Mutating an antibody Fv against methionine–tRNA ligase subunit beta

The target was methionine–tRNA ligase subunit beta from Helicobacter.

Target sequence: MGFLPKSFKQEQKRLKIEDFSKLEIRVGTVIKAEKVPKSSKLLCLQVDFGLETRQILSGIAKYYKPEELIGKQVCALVNLEPKKMLGLESEGMILTAGGVNHLKLIAPIGHINNGAHIE

Starting Fv, numbered sequentially along each chain: VH: EVQLVESGGGLVQPGRSLRLSCTASGFSLREYSMSWVRQAPGKGLEWVAEIKIKKDGGHTEYAESVKGRFTISRDDSKSIVYLQMNSLRTEDTALYYCTRKDVLIHLPPNYPTSAMDVWGKGTTVTVSS VL: DIQMTQSPSSVSASVGDRVTITCRASQSVELDLNWYQQKPGKAPKLLIYAADQRQSGVPSRFSGSGSGTDFTLTISSLQPEDFASYFCQQSFNDRWTFGGGTKVEME

Predicted complex (target, then binder):
Amino acid sequence: MGFLPKSFKQEQKRLKIEDFSKLEIRVGTVIKAEKVPKSSKLLCLQVDFGLETRQILSGIAKYYKPEELIGKQVCALVNLEPKKMLGLESEGMILTAGGVNHLKLIAPIGHINNGAHIE
Amino acid sequence: EVQLVESGGGLVQPGRSLRLSCTASGFSLREYSMSWVRQAPGKGLEWVAEIKIKKDGGHTEYAESVKGRFTISRDDSKSIVYLQMNSLRTEDTALYYCTRKDVLIHLPPNYPTSAMDVWGKGTTVTVSS
Amino acid sequence: DIQMTQSPSSVSASVGDRVTITCRASQSVELDLNWYQQKPGKAPKLLIYAADQRQSGVPSRFSGSGSGTDFTLTISSLQPEDFASYFCQQSFNDRWTFGGGTKVEME
Repeated sequence: MGFLPKSFKQEQKRLKIEDFSKLEIRVGTVIKAEKVPKSSKLLCLQVDFGLETRQILSGIAKYYKPEELIGKQVCALVNLEPKKMLGLESEGMILTAGGVNHLKLIAPIGHINNGAHIE
Repeated sequence: EVQLVESGGGLVQPGRSLRLSCTASGFSLREYSMSWVRQAPGKGLEWVAEIKIKKDGGHTEYAESVKGRFTISRDDSKSIVYLQMNSLRTEDTALYYCTRKDVLIHLPPNYPTSAMDVWGKGTTVTVSS
Repeated sequence: DIQMTQSPSSVSASVGDRVTITCRASQSVELDLNWYQQKPGKAPKLLIYAADQRQSGVPSRFSGSGSGTDFTLTISSLQPEDFASYFCQQSFNDRWTFGGGTKVEME
């Protein structure tokens, strides 16, 4: 199921490889996960990237329980400006695929060291 | 170009029926939930009805003011959404917009939400004796 | 249903003014709050989704803020094309509701 909404297709641009290189995407391990108070959609994750651990909020609560994420590897964009949501800081964005009914986290097929670059 | 074009509006007497059509172009209708929103002359916006995609069961939802009288439906093969309006009342007089619902999951901050990202120009329904 | 209360109902302003519009929900809608712009005789256009995210093509002078029950749309420096009506709308549940609208008029 690899289709995108039509609005994405109509706004599609061609990029140079240098534009992709601006993104810093890394593998990390979820070491703590909990529901965000006053939210039915957000989980608050502590993600270990090897040399640092980051707090990242992600709108995946309807698709994953906190306990099933502990120890799982995820892919995250880590060079976004921090954002506060519902009084909590988010220092990255967890990558996902699919739509509302088929959302899945993106992870390496096998285990790799935390902090590994995605390219 | 993404467009929604409504038709079927007109002047009708109270108690009569009317069917609105919304023709979609420039995108695959089957991939989107669709809604009707109305606006009485000089007034604000009122959501009327929604129909979800058939892959998710095709469920419908209605505003309380129209429930039991209006029926939303879709024909994805023809790229048309319908609003059947029965037992029309003077308070149903409005400009009726067809809208596309987009689910916005893949954009920062990765927070799943929805919005009406495409609107038609509307079709006018006047219910008057 | 979740009631959305907008204020003010209208505001007279001049080009260059900062305009602030508020929207209050009768119960928490978390971050599921959208803003639409409607120019006279035209269909509404999505401006802001998820409380503070600008839709593609929307100028940076438009900003949204808030969460839960209290939300604000700000136009930092009003331009001639910004004289229009503005509506908030919650997308928290399947029974969407709009605020009553705010008309921004040229003084």

All structures and effects described here were predicted by computation, not measured in experiments.

The first trial, light Asp32→Pro, replaced a residue that formed a salt bridge with target Lys41. Predicted affinity fell, and the starting design remained the baseline. Proline made no lasting contact, and the Fv shifted, gaining contacts with target Lys83 and Leu86 but losing hydrogen bonds to target Ser40 and Lys41. Depriving that lysine of its acidic partner was the likely cost.

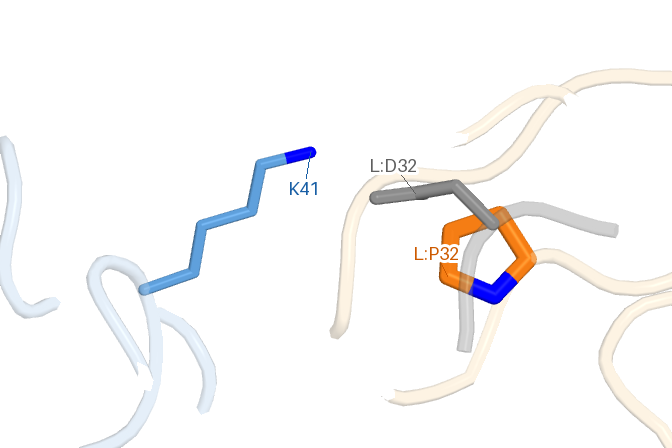
Light Asp32→Pro is shown beside target Lys41, with the old side chain gray, the new one orange and the target blue. Dashes in these pictures mark polar contacts in a single prediction; the discussion ignores those that don't recur across predictions.

Heavy Val103→Phe enlarged a CDR-H3 side chain that rested against target Val100. Predicted affinity hardly moved, so valine stayed. The ring met the same residue, while the pose shifted and heavy Ile105 lost its contact there. The extra bulk apparently rearranged the packing without improving it.

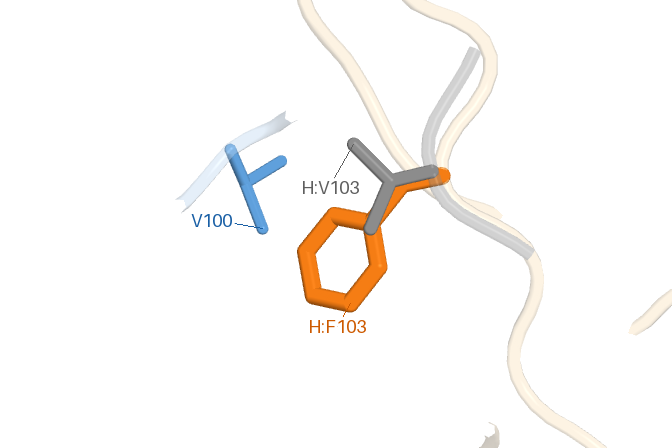
Heavy Val103→Phe is shown with target Val100.

Next came heavy Phe27→Glu/heavy Ser28→Tyr/light Glu30→Gln. Neither CDR-H1 residue had a stable target contact, whereas light Glu30 lay against target Ser39 and hydrogen-bonded to target Ser40. The variant was a poorer predicted binder and was dropped. Glutamine kept only the bond to the Ser40 backbone, suggesting that a carboxylate suited this polar loop better, although the heavy mutations, still out of contact, may have contributed.

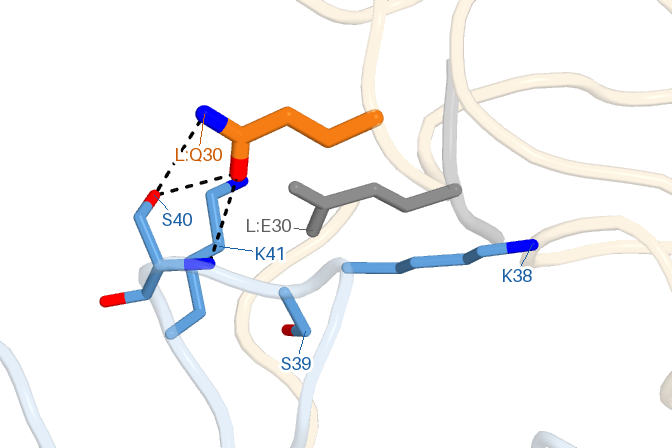
Light Glu30→Gln appears beside the target loop from Lys38 to Lys41.

Heavy Thr113→Ile altered a CDR-H3 residue that only grazed target Lys41. The predicted effect was negative, and threonine was retained. Isoleucine made the same marginal contact, which left the decline unexplained.

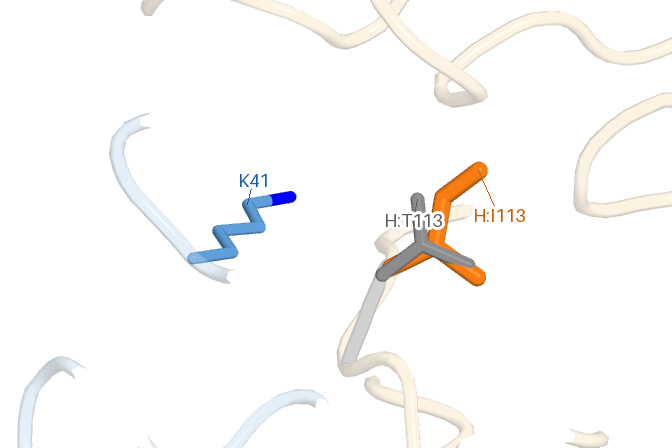
Heavy Thr113→Ile is drawn with target Lys41.

Heavy Pro109→Tyr/heavy Pro112→Tyr exchanged two CDR-H3 prolines. The first packed against target Lys83 and Met85; the second touched target Lys41 and Gly59, with a backbone hydrogen bond to the lysine. Predicted affinity rose, making this the baseline.

In a shifted pose, heavy Tyr109 kept the old packing, reached target Ser90 and hydrogen-bonded to the backbones of target Gly59 and Lys83. Heavy Tyr112 preserved the lysine bond, lay against target Pro5, Gly99 and Val100, and bonded to the Val100 backbone. Tyrosine's broad ring and hydroxyl probably helped by combining packing with hydrogen bonding, though neither mutation could be credited alone.

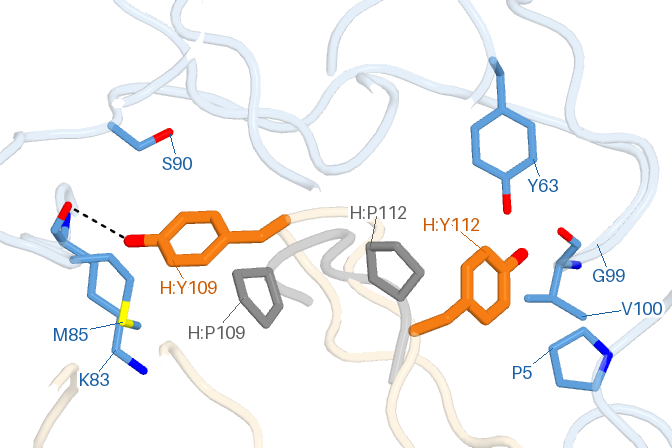
Heavy Pro109→Tyr/heavy Pro112→Tyr is shown among target residues including Pro5, Lys83, Met85 and Val100.

In heavy Asn110→Phe/light Glu30→Thr, the asparagine had hydrogen-bonded to target Ser58 and the Ile94 backbone, and the glutamate to target Ser39 and the Ser40 backbone. Predicted affinity fell sharply, and the pair was discarded. Packing replaced these bonds: phenylalanine met target Met93, Ile94 and Thr96, and threonine met target Ser39 and Leu86. Heavy Leu107 and Pro108 also lost their packing. Crowding by the ring, the missing polar contacts, or both could have been responsible.

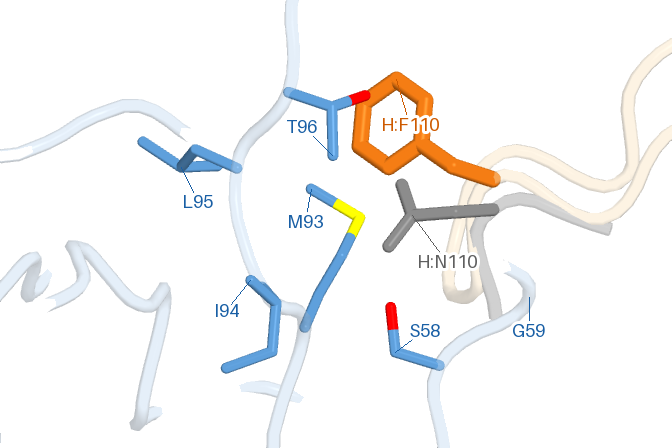
Heavy Asn110→Phe appears with target Ser58, Gly59 and Met93 through Thr96.

Heavy Leu107→Pro changed a CDR-H3 residue that leaned on target Met93. This gave a poorer predicted binder, so leucine stayed. Proline scarcely reached the methionine, heavy Pro108 lost contact with target Leu80 and Met93, and heavy Tyr109 lost its bond to target Lys83. Proline's restricted backbone may have pulled these neighbours out of position.

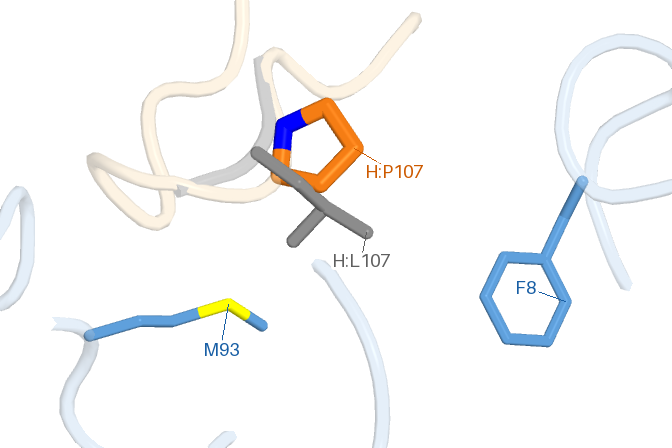
Heavy Leu107→Pro is shown near target Phe8 and Met93.

Heavy Ile53→Asn/heavy Lys101→Val/heavy Asp117→Ala involved one CDR-H2 and two CDR-H3 residues, none in regular contact with the target. The predicted effect was positive, and all three entered the baseline. The replacements made no lasting contacts either, so the interface offered no explanation. An indirect effect on loop shape was possible.

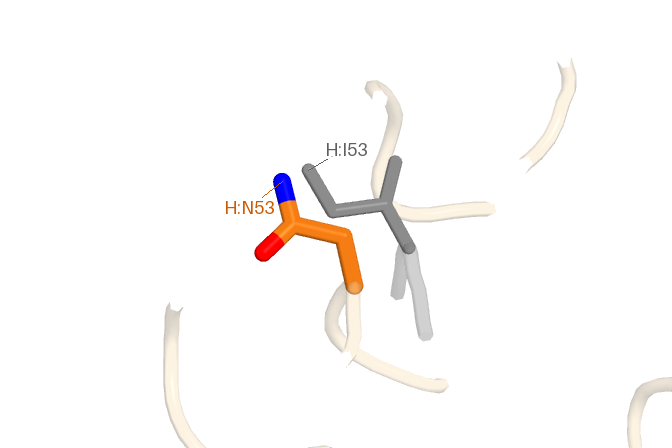
Heavy Ile53→Asn is shown with no target residue near enough to draw.

Heavy Pro108→Lys/light Leu31→His replaced residues that sat against target Met93 and Met85, respectively. The result was a far poorer predicted binder and was not kept. Histidine still touched Met85, while the new lysine bonded to the backbone of target Glu81 and lay against target Lys83. Repulsion between the lysines was plausible, but so was a penalty for placing polar histidine against methionine.

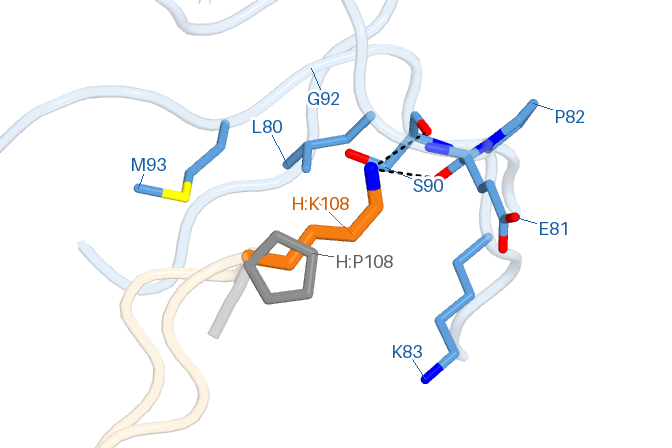
Heavy Pro108→Lys is drawn with target residues including Glu81, Lys83 and Met93.

Heavy Pro108→Gln changed only that proline, whose partner was target Met93. Predicted affinity rose, and glutamine joined the baseline. It packed against target Leu80 and Lys83, although heavy Leu107 loosened from target Met93 and heavy Tyr109 lost its Lys83 contacts. A long, polar side chain without positive charge seemed to fit this partly hydrophobic, partly basic patch.

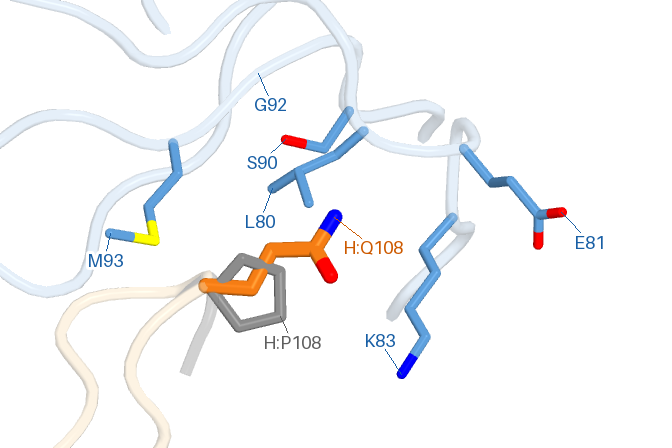
Heavy Pro108→Gln appears among target residues including Leu80, Lys83 and Met93.

Heavy Asn110→Val removed the amide from a residue that hydrogen-bonded to target Ser58 and the Ile94 backbone. The predicted effect was roughly neutral, and asparagine was retained. Valine gave up those bonds and rested against target Thr96, perhaps compensating through compact packing. Losing these bonds was therefore unlikely, by itself, to explain the earlier result with phenylalanine.

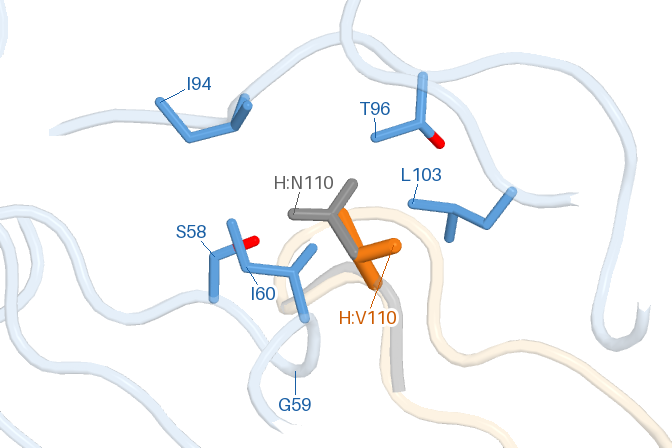
Heavy Asn110→Val is shown with target residues including Ser58, Ile94 and Thr96.

Heavy Val103→Tyr/heavy Leu107→Met/heavy Tyr112→His followed. The valine touched target Val100, the leucine brushed target Met93, and the tyrosine engaged target Lys41, Gly99 and Val100. Predicted affinity fell, leaving the baseline unchanged. The first two replacements kept similar contacts, but histidine lost the Gly99 packing and the Val100 backbone bond, and heavy Gln108 parted from target Lys83. Histidine's shorter reach was a likely factor, though it was not tested alone.

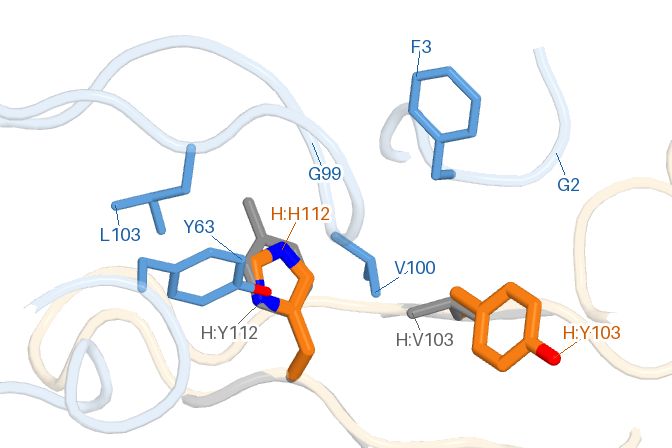
Heavy Val103→Tyr/heavy Tyr112→His appears with target residues including Tyr63, Gly99 and Val100.

Heavy Leu107→Val/light Asp52→Tyr altered the leucine beside target Met93 and a CDR-L2 aspartate salt-bridged to target Lys83. The predicted effect was strongly negative, and neither was kept. Valine packed against Met93 and nearby CDR-H3 contacts rearranged, but tyrosine only skimmed target Lys83, Lys84 and Met85. The lost salt bridge probably outweighed any new packing, although valine may have shared the blame.

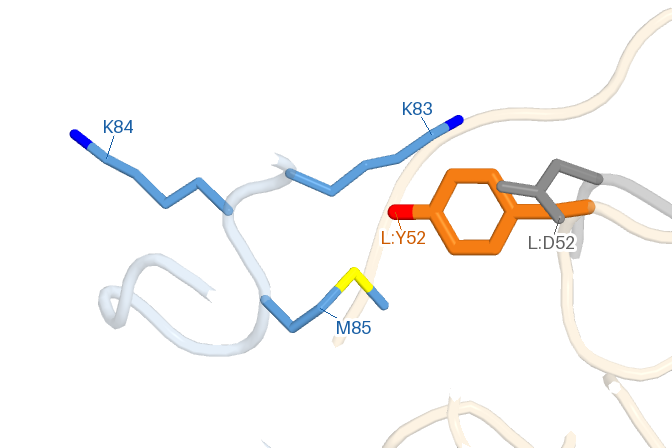
Light Asp52→Tyr is drawn beside target Lys83, Lys84 and Met85.

In heavy Gln108→Glu/light Glu30→Asp, the glutamine had touched target Leu80 and Lys83, and the light glutamate had bonded to target Ser39. Predicted affinity stayed about level, so the baseline stood. Both replacements preserved those contacts, heavy Glu108 added a salt bridge to Lys83, and heavy Asn110 reached target Thr96. The cost of stripping water from a new charge may have offset the bridge, or the two mutations may have cancelled out.

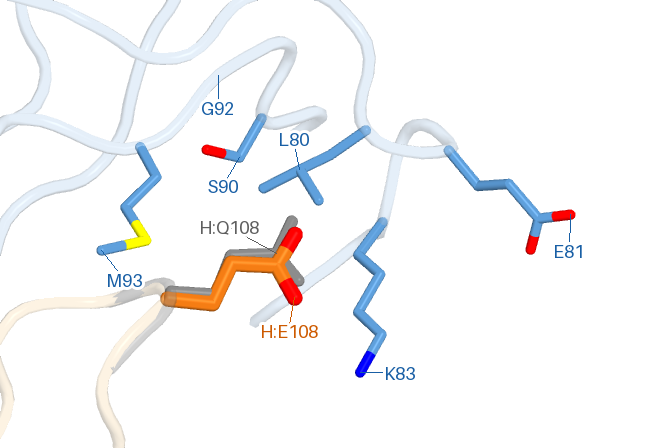
Heavy Gln108→Glu is shown with target residues including Leu80, Glu81 and Lys83.

The best design carried heavy Ile53→Asn/Lys101→Val/Pro108→Gln/Pro109→Tyr/Pro112→Tyr/Asp117→Ala and the original light chain. It was a far better predicted binder than the start, with a confidently modelled interface.

Final sequence: VH: EVQLVESGGGLVQPGRSLRLSCTASGFSLREYSMSWVRQAPGKGLEWVAEIKNKKDGGHTEYAESVKGRFTISRDDSKSIVYLQMNSLRTEDTALYYCTRVDVLIHLQYNYYTSAMAVWGKGTTVTVSS VL: DIQMTQSPSSVSASVGDRVTITCRASQSVELDLNWYQQKPGKAPKLLIYAADQRQSGVPSRFSGSGSGTDFTLTISSLQPEDFASYFCQQSFNDRWTFGGGTKVEME

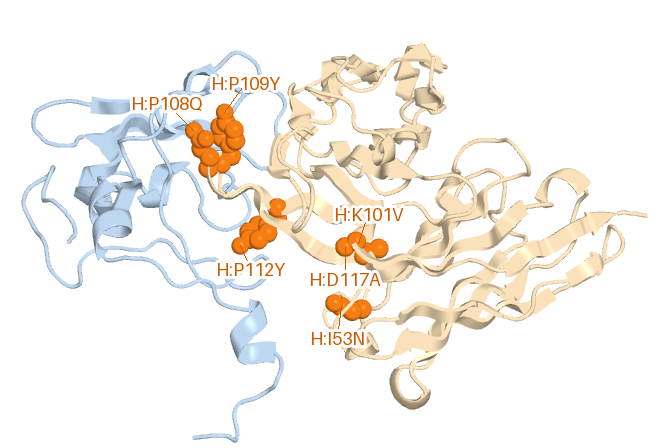
The final complex is shown with the target pale blue, the binder pale orange and the mutated side chains as orange spheres.

Against this target, the predictions favored an interface centred on CDR-H3. Tyrosines at heavy 109 and 112, introduced together, supplied packing and bonds to the target backbone, the former around target Leu57, Gly59 and Met85, the latter around target Gly99 and Val100. Heavy Tyr111, never varied, covered target Lys41 and Leu42. Glutamine suited heavy 108, with glutamate apparently tolerated. Heavy 110 accepted compact asparagine or valine, and heavy 103 needed nothing larger than valine.

On the light chain, the predictions favored aspartates at 32 and 52 facing target Lys41 and Lys83, an acidic residue at 30 near target Ser39, and leucine at 31 against target Met85, though only position 32 was tested alone. They argued against proline at light 32 or heavy 107 and isoleucine at heavy 113. Less certainly, because the evidence came from combined mutations, they also favored avoiding positive charge at heavy 108, a bulky ring at heavy 110 or light 52, and histidine at heavy 112.